# Mutating an antibody Fv against a Rhodobacter B12-binding domain

The target is the B12-binding domain of the uncharacterized 20.5 kDa protein in the bchF-crtJ intergenic region of Rhodobacter capsulatus.

Target sequence: GATVLLIVPPGEQHTLGALIVAMELRRRGVSVRIVFAPGLSDLSRLMATTRFDAALITVGSMDRVEICAKLVKTLSSLTKGRMRVAIGGAIVSQRAEALARTGADLVTNDLSLVISEFSLV

Starting heavy chain (HC) and light chain (LC), each numbered sequentially: VH: QVQLVQSGAEVKKPGSSVKVSCKASGGDFSYSLFSWVRQAPGQGLEYLGEVSLEEGYANYNKKFKGRVTITADKSTSTAYMELSSLRSEDTAVYYCARGLYGGGAYRRNFSYWGQGTMVTVSS VL: DVVMTQSPLSLPVTLGQPASISCRSSQSLEQEDGIILLNWFQQRPGQSPRRLIYKVSKRSSGVPDRFSGSGSGTDFTLKISRVEAEDVGVYYCMQGTLEPPTFGQGTKLEIK

The two are predicted to dock like this:
């Protein structure tokens, strides 16, 4: 199966929610590495030591669009655009249009859609 | 899996209207965009417009201004395209396509396509 | 409207050989955010279009890696490294950056 980087952005406190998402992805055959509040050096180190097939950014707070945009750009730069990036979480219900403009490849709360669109299993 | 199933072929007289349906199944439709594209026999593809199920607004190609209406019914996960004042040049296969949020915009990625609906306009 | 011009319009290819399709836009598709909404679609005989490539170079789910996209500004290319029998059909580029979205005329790929 594929290996996914699950990112909880800086300022987010929903540890249990992220763990539940990771468990569900693993149950479906996806290898998952979770990172909490990563900086540039954390992401650079992760990309250098592990080959990830995709990233999923999970966000609960409605005011995190700019943080998501920075993460998407950083991941693109570090992987030369190779990595597919999805954004999910409570933010999606009200900010989906703005999140789509970040350059993320998919904005959804449907894990089955993420798995199928990114060919993760 | 996401599937888009369209209503059957129609034969119409000039001056009449046609309404084509597109029912989506599978997947999460909360953030779906439905777009309509047509293809005249032996010709290429032409965008008609789109509708957001969640946000409720529609956007239209100005070429069809006043003749096309695109709507959606969230309770049935079905989008509709109605074209009025039909002419022979409207003879085409009409496709619905689903635009997911992502890829740099919430529109225009046309990730999934219906099977197409042939509309023939003849006197 | 942005005009998308494809070349060639007819592309006979021997099985196993590479194929290349050009798409040129009448205006730059570059936006301030660096995102280019340039897509490629395949329409096999008697079938609906299928998205192959989005954002210039990203393959859609289930698309073989023999398909690749590249380009910037106004000039874009779809390449097939080794043509297979199942690749017969018409290929369309489409821009989604400017209103309205517009498609190229299509390139008919045939096996000779």
């Amino acid at each position: 199966g594929a290996t996914v980087l699950l990112i909880v952005p800086p300022g987010e406190q929903h540890t249990l929610g992220a763990l539940i998402v990771a468990m569900e992805l693993r149950r479906r055959g996806v290898s998952v590495r979770i990172v909490f509040a990563p900086g540039l050096s954390d992401l650079s180190r992760l990309m250098a030591t592990t080959r990830f097939d995709a990233a999923l950014i999970t966000v609960g707070s409605m005011d995190r669009v700019e943080i998501c945009a920075k993460l998407v750009k950083t991941l693109s730069s570090l992987t030369k655009g190779r990595m597919r990036v999805a954004i999910g979480g409570a933010i999606v219900s009200q900010r989906a249009e703005a999140l789509a403009r970040t350059g993320a490849d998919l904005v959804t709360n449907d894990l089955s859609l993420v798995i199928s669109e990114f060919s993760l299993v | 899996q996401v599937q888009l199933v369209q209503s059957g072929a129609e034969v119409k007289k000039p001056g009449s209207s046609v309404k084509v349906s597109c029912k989506a199944s599978g997947g999460d439709f909360s953030y779906s965009l439905f777009s309509w594209v047509r293809q005249a026999p032996g010709q290429g593809l032409e965008y008609l417009g789109e509708v957001s199920l969640e946000e409720g607004y529609a956007n239209y190609n100005k070429k069809f201004k006043g003749r096309v209406t695109i709507t959606a019914d969230k309770s049935t996960s079905t989008a509709y395209m109605e074209l009025s004042s039909l002419r022979s040049e409207d003879t085409a296969v009409y496709y619905c396509a689903r635009g997911l949020y992502g890829g740099g915009a919430y529109r225009r990625n046309f990730s999934y396509w219906g099977q197409g609906t042939m509309v023939t306009v003849s006197s | 409207d942005v005009v998308m011009t494809q070349s060639p319009l007819s592309l006979p290819v021997t099985l196993g050989q590479p194929a290349s399709i050009s798409c040129r836009s009448s205006q730059s598709l570059e936006q301030e955010d660096g995102i280019i909404l340039l897509n490629w679609f395949q329409q096999r005989p008697g079938q609906s279009p299928r998205r192959l490539i989005y954002k210039v170079s990203k393959r859609s789910s289930g698309v073989p890696d023999r398909f690749s996209g590249s380009g910037s500004g106004t000039d874009f290319t779809l390449k097939i490294s080794r043509v297979e029998a199942e690749d017969v059909g018409v290929y369309y580029c489409m821009q989604g950056t400017l209103e309205p979205p517009t498609f190229g005329q299509g390139t008919k790929l045939e096996i000779k």

All structures and binding changes here are computed predictions, not laboratory measurements.

## 1. HC Y31E and Y106G

HC Tyr31, in CDR-H1, rests against target Val92, Ser93 and Ala96; HC Tyr106, in CDR-H3, hydrogen-bonds to target Glu97. With both mutations included, the binder is predicted to outbind the starting design, and they are kept.

HC Glu31 hydrogen-bonds to target Thr108 and the Asn109 backbone. HC Gly106 gives up target Glu97, which HC Tyr101 now touches. The new bonds or a less crowded loop could explain the gain.

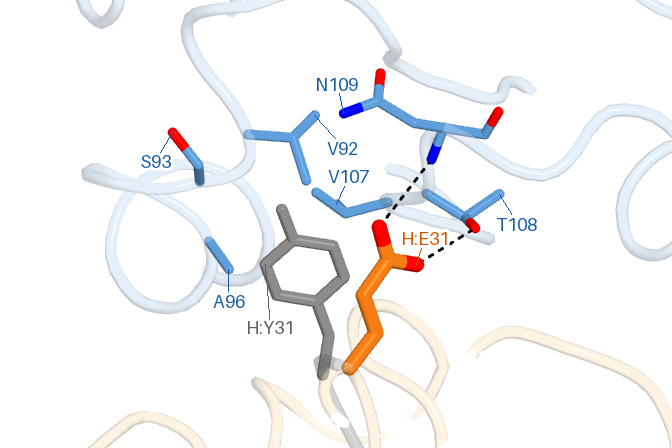
HC Y31E, old side chain gray and new orange, with target Val92, Thr108 and Asn109 in blue. Throughout, dashed lines are the polar contacts of just the one model drawn; the description keeps to bonds found in a majority of the models.

## 2. HC G27R and LC I35T

HC Gly27, in CDR-H1, grazes target Asp110; LC Ile35, in CDR-L1, leans on target Arg101. Against the best design so far, this variant loses heavily on predicted affinity and is dropped.

No reliable binding arrangement emerges. Added bulk at the glycine or lost isoleucine packing could be responsible.

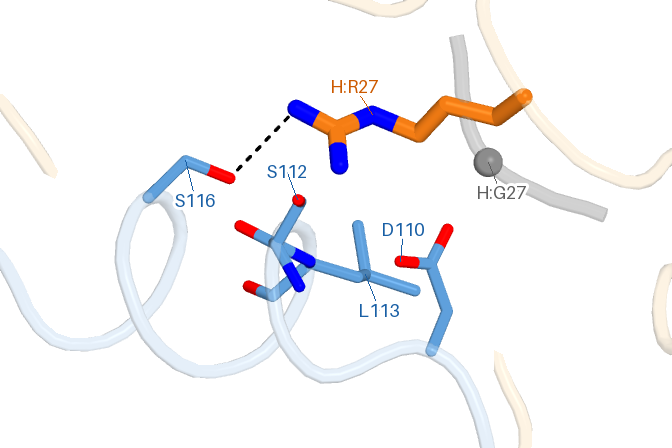
HC G27R with target Asp110, Ser112, Leu113 and Ser116.

## 3. HC E54L and E55Y

In CDR-H2, HC Glu54 has no lasting contact, and HC Glu55 sits near the likewise negative target Glu97. Note on this pair: it improves predicted affinity and carries forward.

HC Leu54 meets target Ser93, while HC Tyr55 lies along the target helix, hydrogen-bonding to its backbone at Ser93, Arg95 and Ala96. HC Tyr57 gains a bond to target Glu97. Trading charge repulsion for packing probably helps.

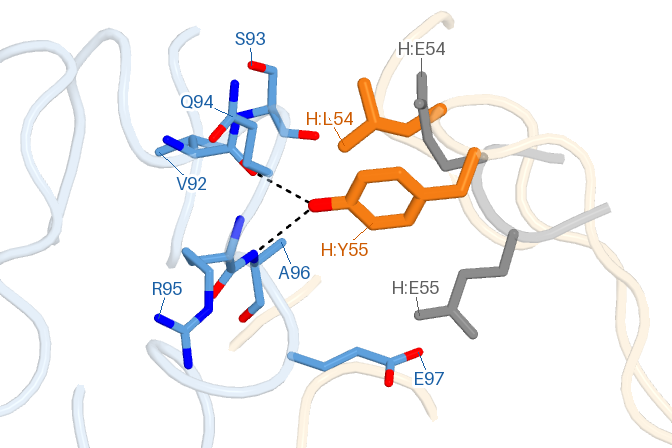
HC E54L and E55Y with target Val92 through Glu97.

## 4. HC G104Y and LC S61E

HC Gly104, in CDR-H3, brushes target Ala100, Arg101 and Ala104. LC Ser61, in CDR-L2, touches target Glu117 and hydrogen-bonds to target Ser119 and the Ser116 backbone. With both mutations, the binder is expected to fall far below the best design so far.

The modelled placement is uncertain. Tyrosine may crowd the loop, and glutamate may repel target Glu117.

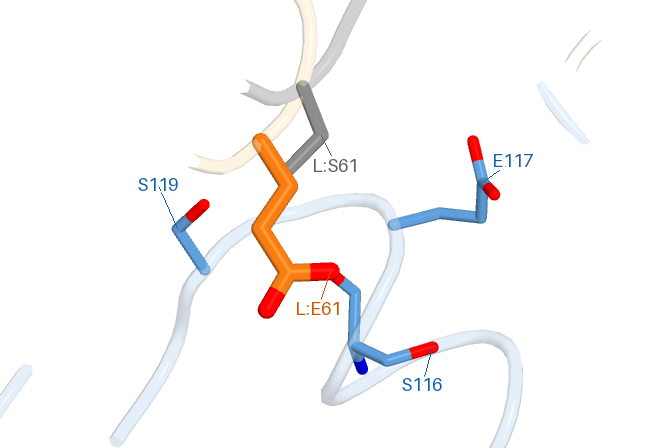
LC S61E with target Ser116, Glu117 and Ser119.

## 5. HC Y57T and L100W

HC Tyr57, in CDR-H2, hydrogen-bonds to target Glu97; HC Leu100, in CDR-H3, contacts target Leu106, Leu113 and Glu117. Against the best design so far, the variant wins on predicted affinity and replaces it.

HC Thr57 loses its contact, HC Trp100 rests on target Leu113, and HC Tyr112 settles against target Glu117. The large indole may cover the exposed leucine well, though the contacts do not clearly explain the gain.

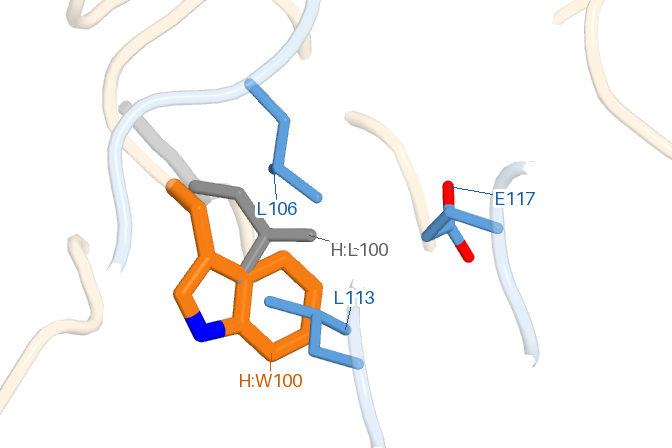
HC L100W with target Leu106, Leu113 and Glu117.

## 6. HC S52A and G102S

HC Ser52, in CDR-H2, makes no stable contact; HC Gly102, in CDR-H3, skims target Ala100 and Ala104 through Val107. Note on these mutations: together they weaken predicted affinity and are dropped.

HC Ser102 hydrogen-bonds to the target Asp105 backbone, but HC Asp28 and Tyr55 lose bonds to target Asp110 and Gln94, respectively. The neighboring loops may have shifted.

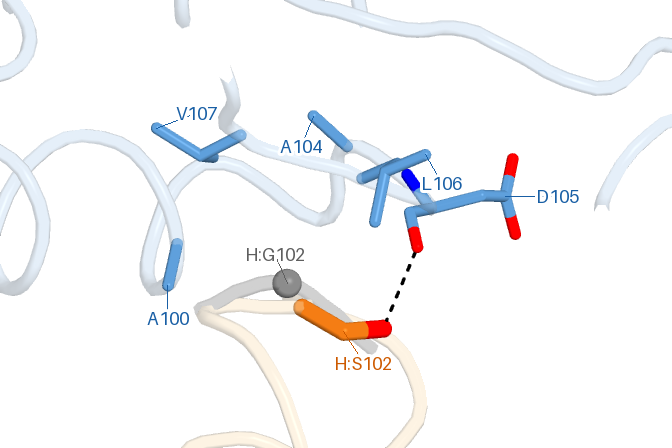
HC G102S with target Ala100 and Ala104 through Val107.

## 7. HC D28S and G102S

HC Asp28, in CDR-H1, bonds through its backbone to target Asp110; HC Gly102 lightly touches the target around Asp105. With this pair included, predicted binding closely tracks the best design so far, which stays.

HC Ser28 keeps the backbone bond and adds packing, and HC Ser102 again bonds to target Asp105. LC Tyr54 loses its hydrogen bonds. Removing a negative charge near target Asp110 may offset a cost of HC Ser102.

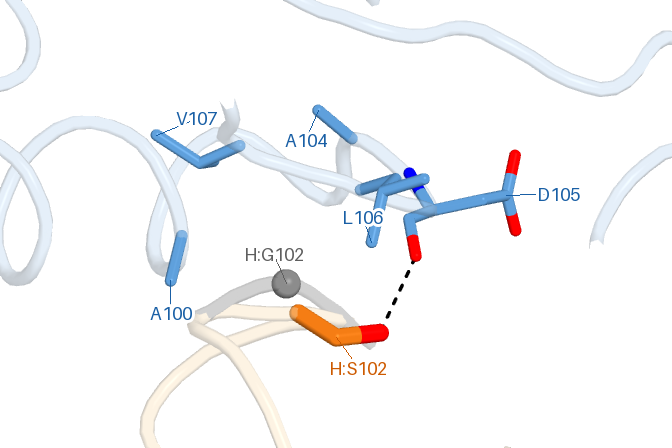
HC G102S with target Ala104, Asp105 and Leu106.

## 8. HC W100M and G102Y

HC Trp100 covers target Leu113, and HC Gly102 lies beside the target strand at Leu106 and Val107. Against the best design so far, this variant loses badly on modelled affinity.

No dependable pose is found. A tyrosine ring plausibly lacks room where the loop runs so near the target backbone.

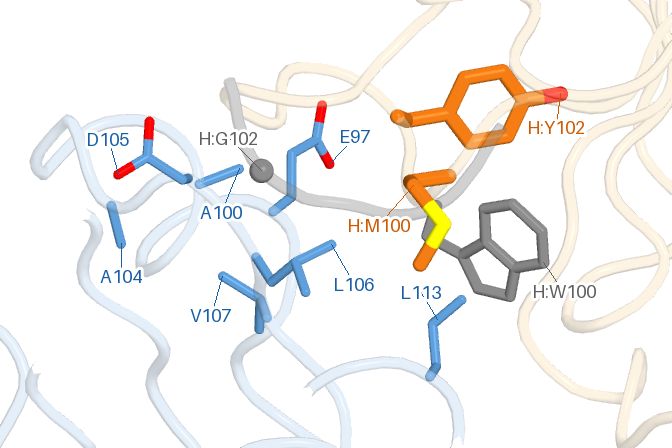
HC W100M and G102Y with target Asp105, Leu106, Val107 and Leu113.

## 9. HC W100G and G103S

HC Trp100 contacts target Leu113, while HC Gly103, also in CDR-H3, pairs backbone to backbone with target Ala104 and Asp105. Note on the combination: it sharply weakens predicted affinity.

The complex is too uncertain to assign contacts. Stripping the hydrophobic side chain from HC position 100 is a likely cause, although the serine may contribute.

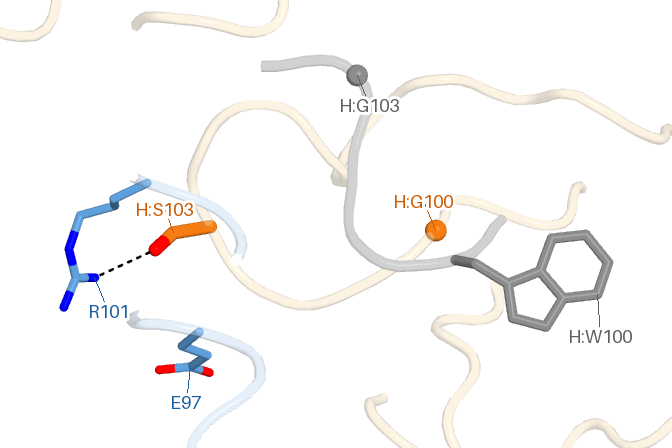
HC W100G and G103S with target Glu97 and Arg101, the old binder overlaid on the new pose.

## 10. HC G103Y and LC R59D

HC Gly103 bonds to target Ala104 and Asp105; LC Arg59, in CDR-L2, bonds through its backbone to target Arg84. Carrying both mutations, the binder is predicted to roughly match the best design so far, and neither is kept.

These bonds survive, presumably because they need only the binder's backbone. HC Tyr103 also reaches target Leu106 and hydrogen-bonds to target Glu117, but LC Lys55 loses its salt bridge to target Asp105. Gains and losses may cancel.

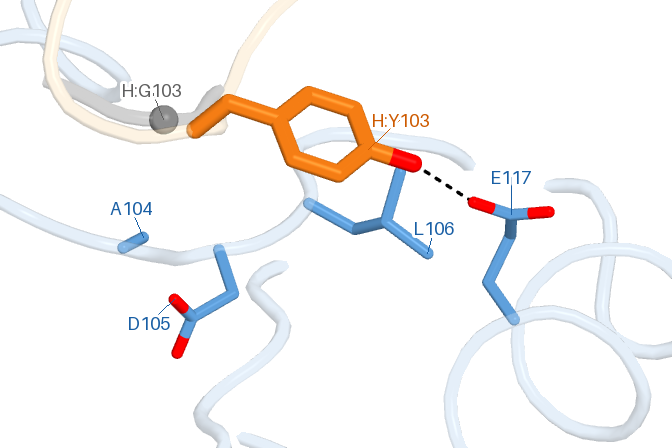
HC G103Y with target Ala104, Asp105, Leu106 and Glu117.

## 11. HC E31G and LC K58N

HC Glu31 bonds to target Thr108 and Asn109. LC Lys58, in CDR-L2, salt-bridges target Asp105 while lying against the positive target Arg84. Against the best design so far, the variant loses on predicted affinity.

HC Gly31 makes no lasting contact, and LC Asn58 exchanges the salt bridge for a hydrogen bond to target Arg84. Relieving that repulsion apparently cannot repay the lost polar contacts.

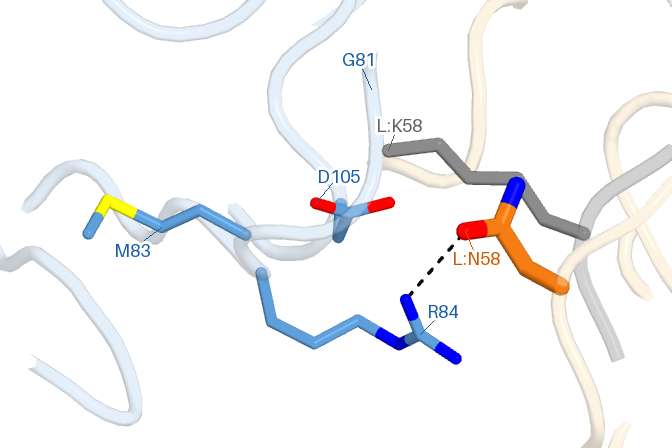
LC K58N with target Gly81, Met83, Arg84 and Asp105.

## 12. HC W100F and A105P

HC Trp100 sits on target Leu113; HC Ala105, in CDR-H3, grazes target Ala100 and Arg101. Note on this pair: it lowers computed affinity.

HC Phe100 touches target Leu106, Leu113 and Glu117, while HC Pro105 stays peripheral. HC Asp28, Tyr55 and Tyr112 lose hydrogen bonds. The smaller ring or the rigid proline may reseat the binder unfavorably.

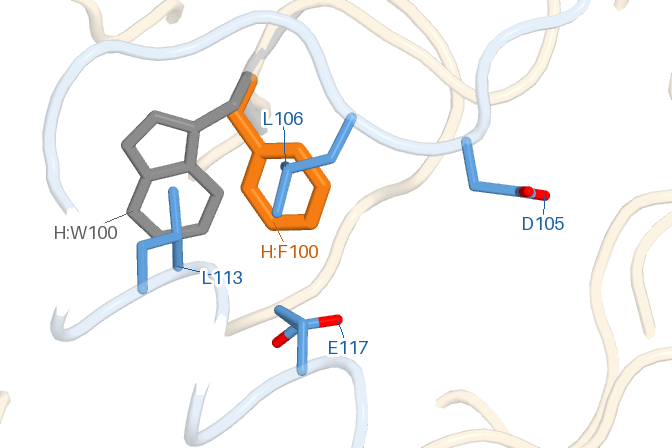
HC W100F with target Leu106, Leu113 and Glu117.

## 13. HC G102Y and G103W

HC Gly102 skims the target strand, and HC Gly103 pairs with target Ala104 and Asp105. With both aromatics included, predicted binding falls far short of the best design so far.

The binder cannot be placed reliably. Since HC position 103 accepts tyrosine in variant 10, crowding at position 102 is the likelier cause.

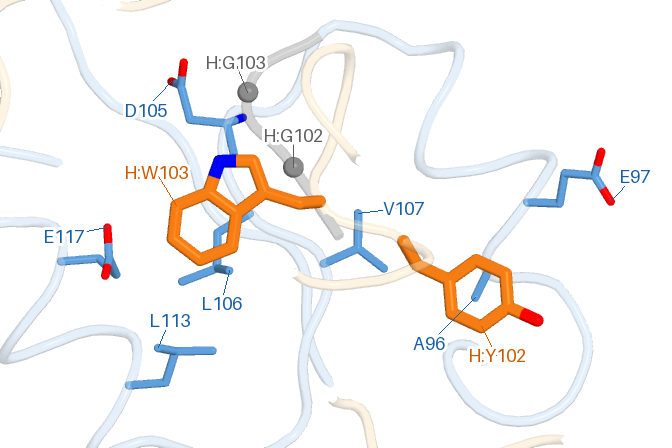
HC G102Y and G103W with target Asp105 through Val107, the old binder overlaid on the new pose.

## 14. HC G104N and LC Y54H

HC Gly104 brushes target Ala100, Arg101 and Ala104; the framework residue LC Tyr54 hydrogen-bonds to target Arg84 and Asp105. Against the best design so far, the variant suffers a large loss in predicted affinity.

HC Asn104 now pairs with the target Asp105 backbone, and LC His54 disengages. The LC Lys58 salt bridge and LC Arg59 backbone bond also vanish, suggesting that the light chain is displaced.

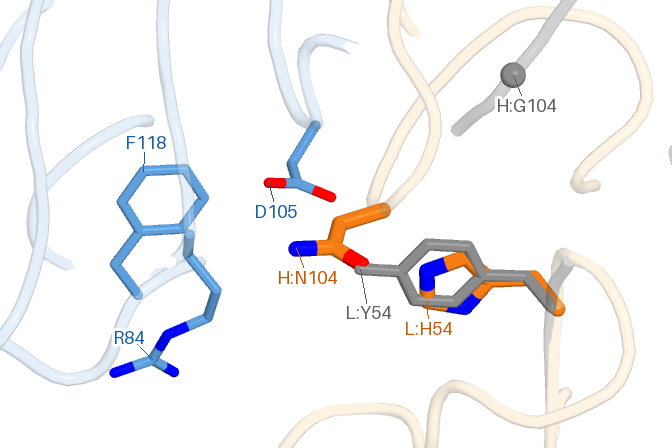
HC G104N and LC Y54H with target Arg84, Asp105 and Phe118, the old binder overlaid on the new pose.

## 15. HC W100M and LC Q31N

HC Trp100 contacts target Leu113; LC Gln31, in CDR-L1, has no consistent partner. Note on these mutations: they leave predicted affinity about as is and are not adopted.

HC Met100 spans target Leu106 and Leu113, and LC Asn31 just reaches target Arg101. A flexible hydrophobic chain seems able to replace tryptophan, which points to HC G102Y as the problem in variant 8.

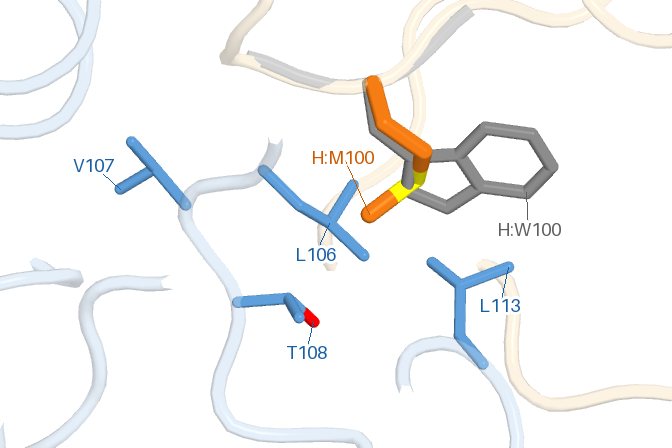
HC W100M with target Leu106, Val107, Thr108 and Leu113.

## 16. HC W100I and G106L

HC Trp100 lies on target Leu113, and HC Gly106 makes glancing contact with target Ala100. With this pair present, the binder is expected to underperform the best design so far.

HC Ile100 contacts target Leu106 and Leu113, and HC Leu106 meets target Glu97 and Arg101. However, HC Asp28, Glu31 and Tyr55 lose contacts. Isoleucine's branching or leucine's added bulk may shift the other loops.

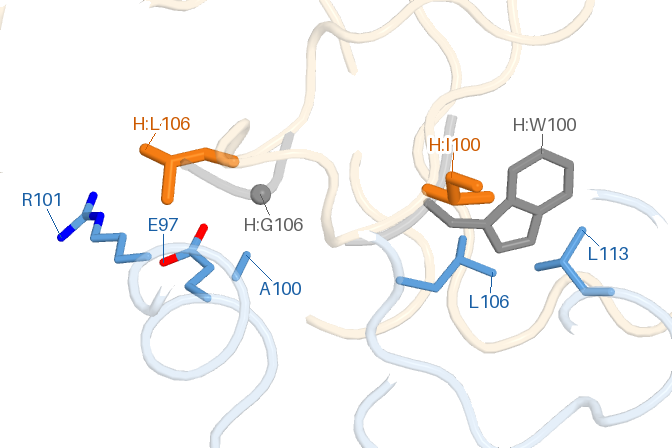
HC W100I and G106L with target Glu97, Arg101, Leu106 and Leu113.

## 17. HC E31Y and G102S

HC Glu31 bonds to target Thr108 and Asn109, while HC Gly102 skims the target strand. Against the best design so far, this variant loses on modelled affinity.

HC Tyr31 contacts target Val92 and Asn109 but misses Thr108, and HC Ser102 bonds to the target Asp105 backbone. HC Arg98 gains a salt bridge to target Asp110, yet HC Tyr112 leaves target Glu117. This fits a preference for HC Glu31, though the serine may share the cost.

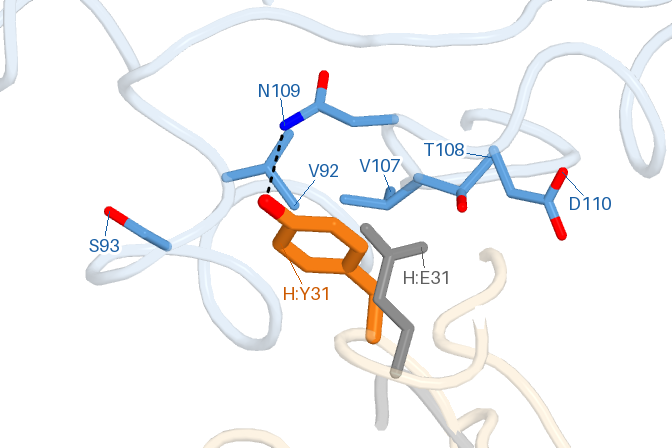
HC E31Y with target Val92, Thr108, Asn109 and Asp110.

## 18. HC G102V and LC I35W

HC Gly102 lies close to target Ala104 through Val107; LC Ile35 rests against target Arg101. Note on the combination: it greatly weakens predicted affinity.

No trustworthy pose results. Branched valine may already be too large for HC position 102, though the tryptophan could also clash.

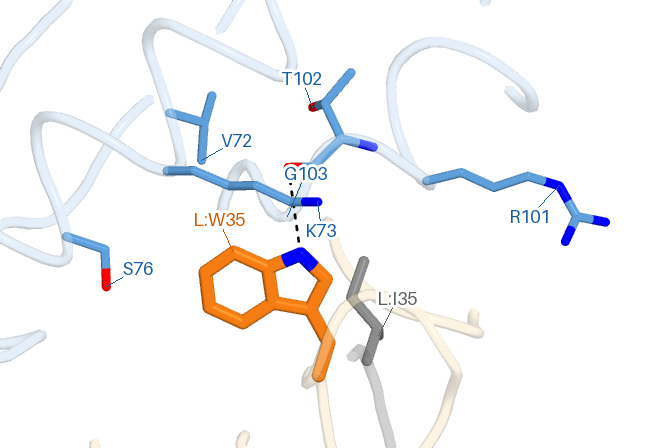
LC I35W with target Lys73, Ser76, Arg101 and Thr102.

## 19. HC Y112H and LC R59W

HC Tyr112, in CDR-H3, touches and hydrogen-bonds to target Glu117; the LC Arg59 backbone bonds to target Arg84. With both mutations included, predicted binding stays close to the best design so far, and neither is kept.

HC His112 and LC Trp59 preserve these bonds. Another hydrogen-bond donor apparently serves at the first position, while the side chain seems to matter little at the second.

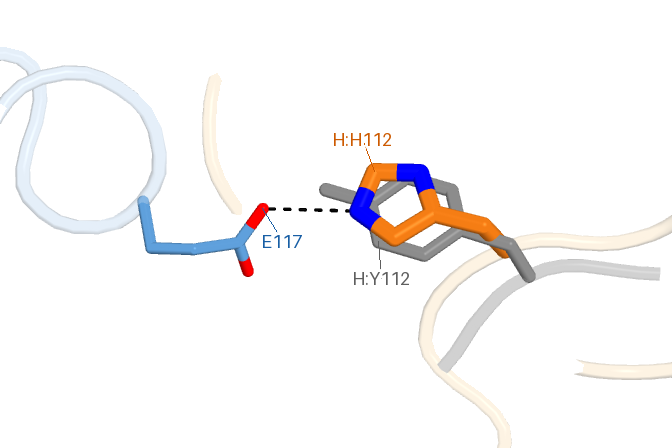
HC Y112H with target Glu117.

## The resulting design and the target's preferences

The best design overall is variant 5, carrying HC Y31E, E54L, E55Y, Y57T, L100W and Y106G with the LC unchanged. It is predicted to bind far better than the start, with moderate confidence in its interface.

Final sequence: VH: QVQLVQSGAEVKKPGSSVKVSCKASGGDFSESLFSWVRQAPGQGLEYLGEVSLLYGTANYNKKFKGRVTITADKSTSTAYMELSSLRSEDTAVYYCARGWYGGGAGRRNFSYWGQGTMVTVSS VL: DVVMTQSPLSLPVTLGQPASISCRSSQSLEQEDGIILLNWFQQRPGQSPRRLIYKVSKRSSGVPDRFSGSGSGTDFTLKISRVEAEDVGVYYCMQGTLEPPTFGQGTKLEIK

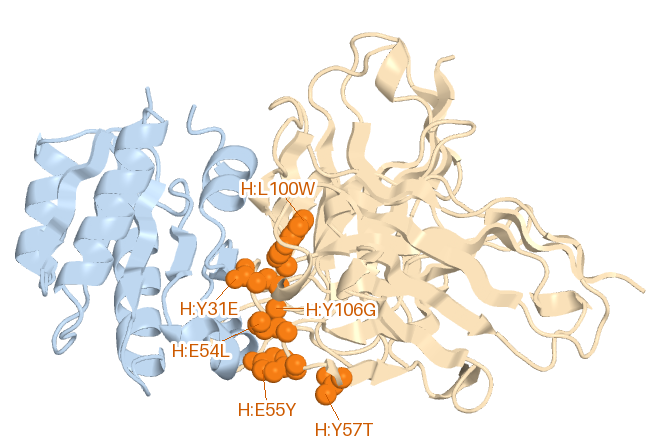
The whole final complex, target pale blue and binder pale orange, with side chains that differ from the start as orange spheres.

Because the mutations come in pairs, preferences at single positions are inferences. The predictions favor a CDR-H3 that pairs backbone to backbone with target Ala104, Asp105 and Val107 through HC Tyr101 and Gly103. They favor glycine at HC 102, 104 and 106, and tryptophan or methionine at HC 100 over target Leu113.

Around this core, they favor glutamate at HC 31 for target Thr108 and Asn109, uncharged packing residues at HC 54 and 55 along the target helix, and a hydrogen-bond donor at HC 112 for target Glu117. LC Tyr54, Lys55 and Lys58 supply the hydroxyl and positive charges that suit target Asp105, whereas LC 59 tolerates very different side chains.

The predictions argue against bulk at HC 102 or 104, glycine at HC 100, replacing LC Ile35 or Tyr54, and acidic side chains facing target Glu97 or Glu117.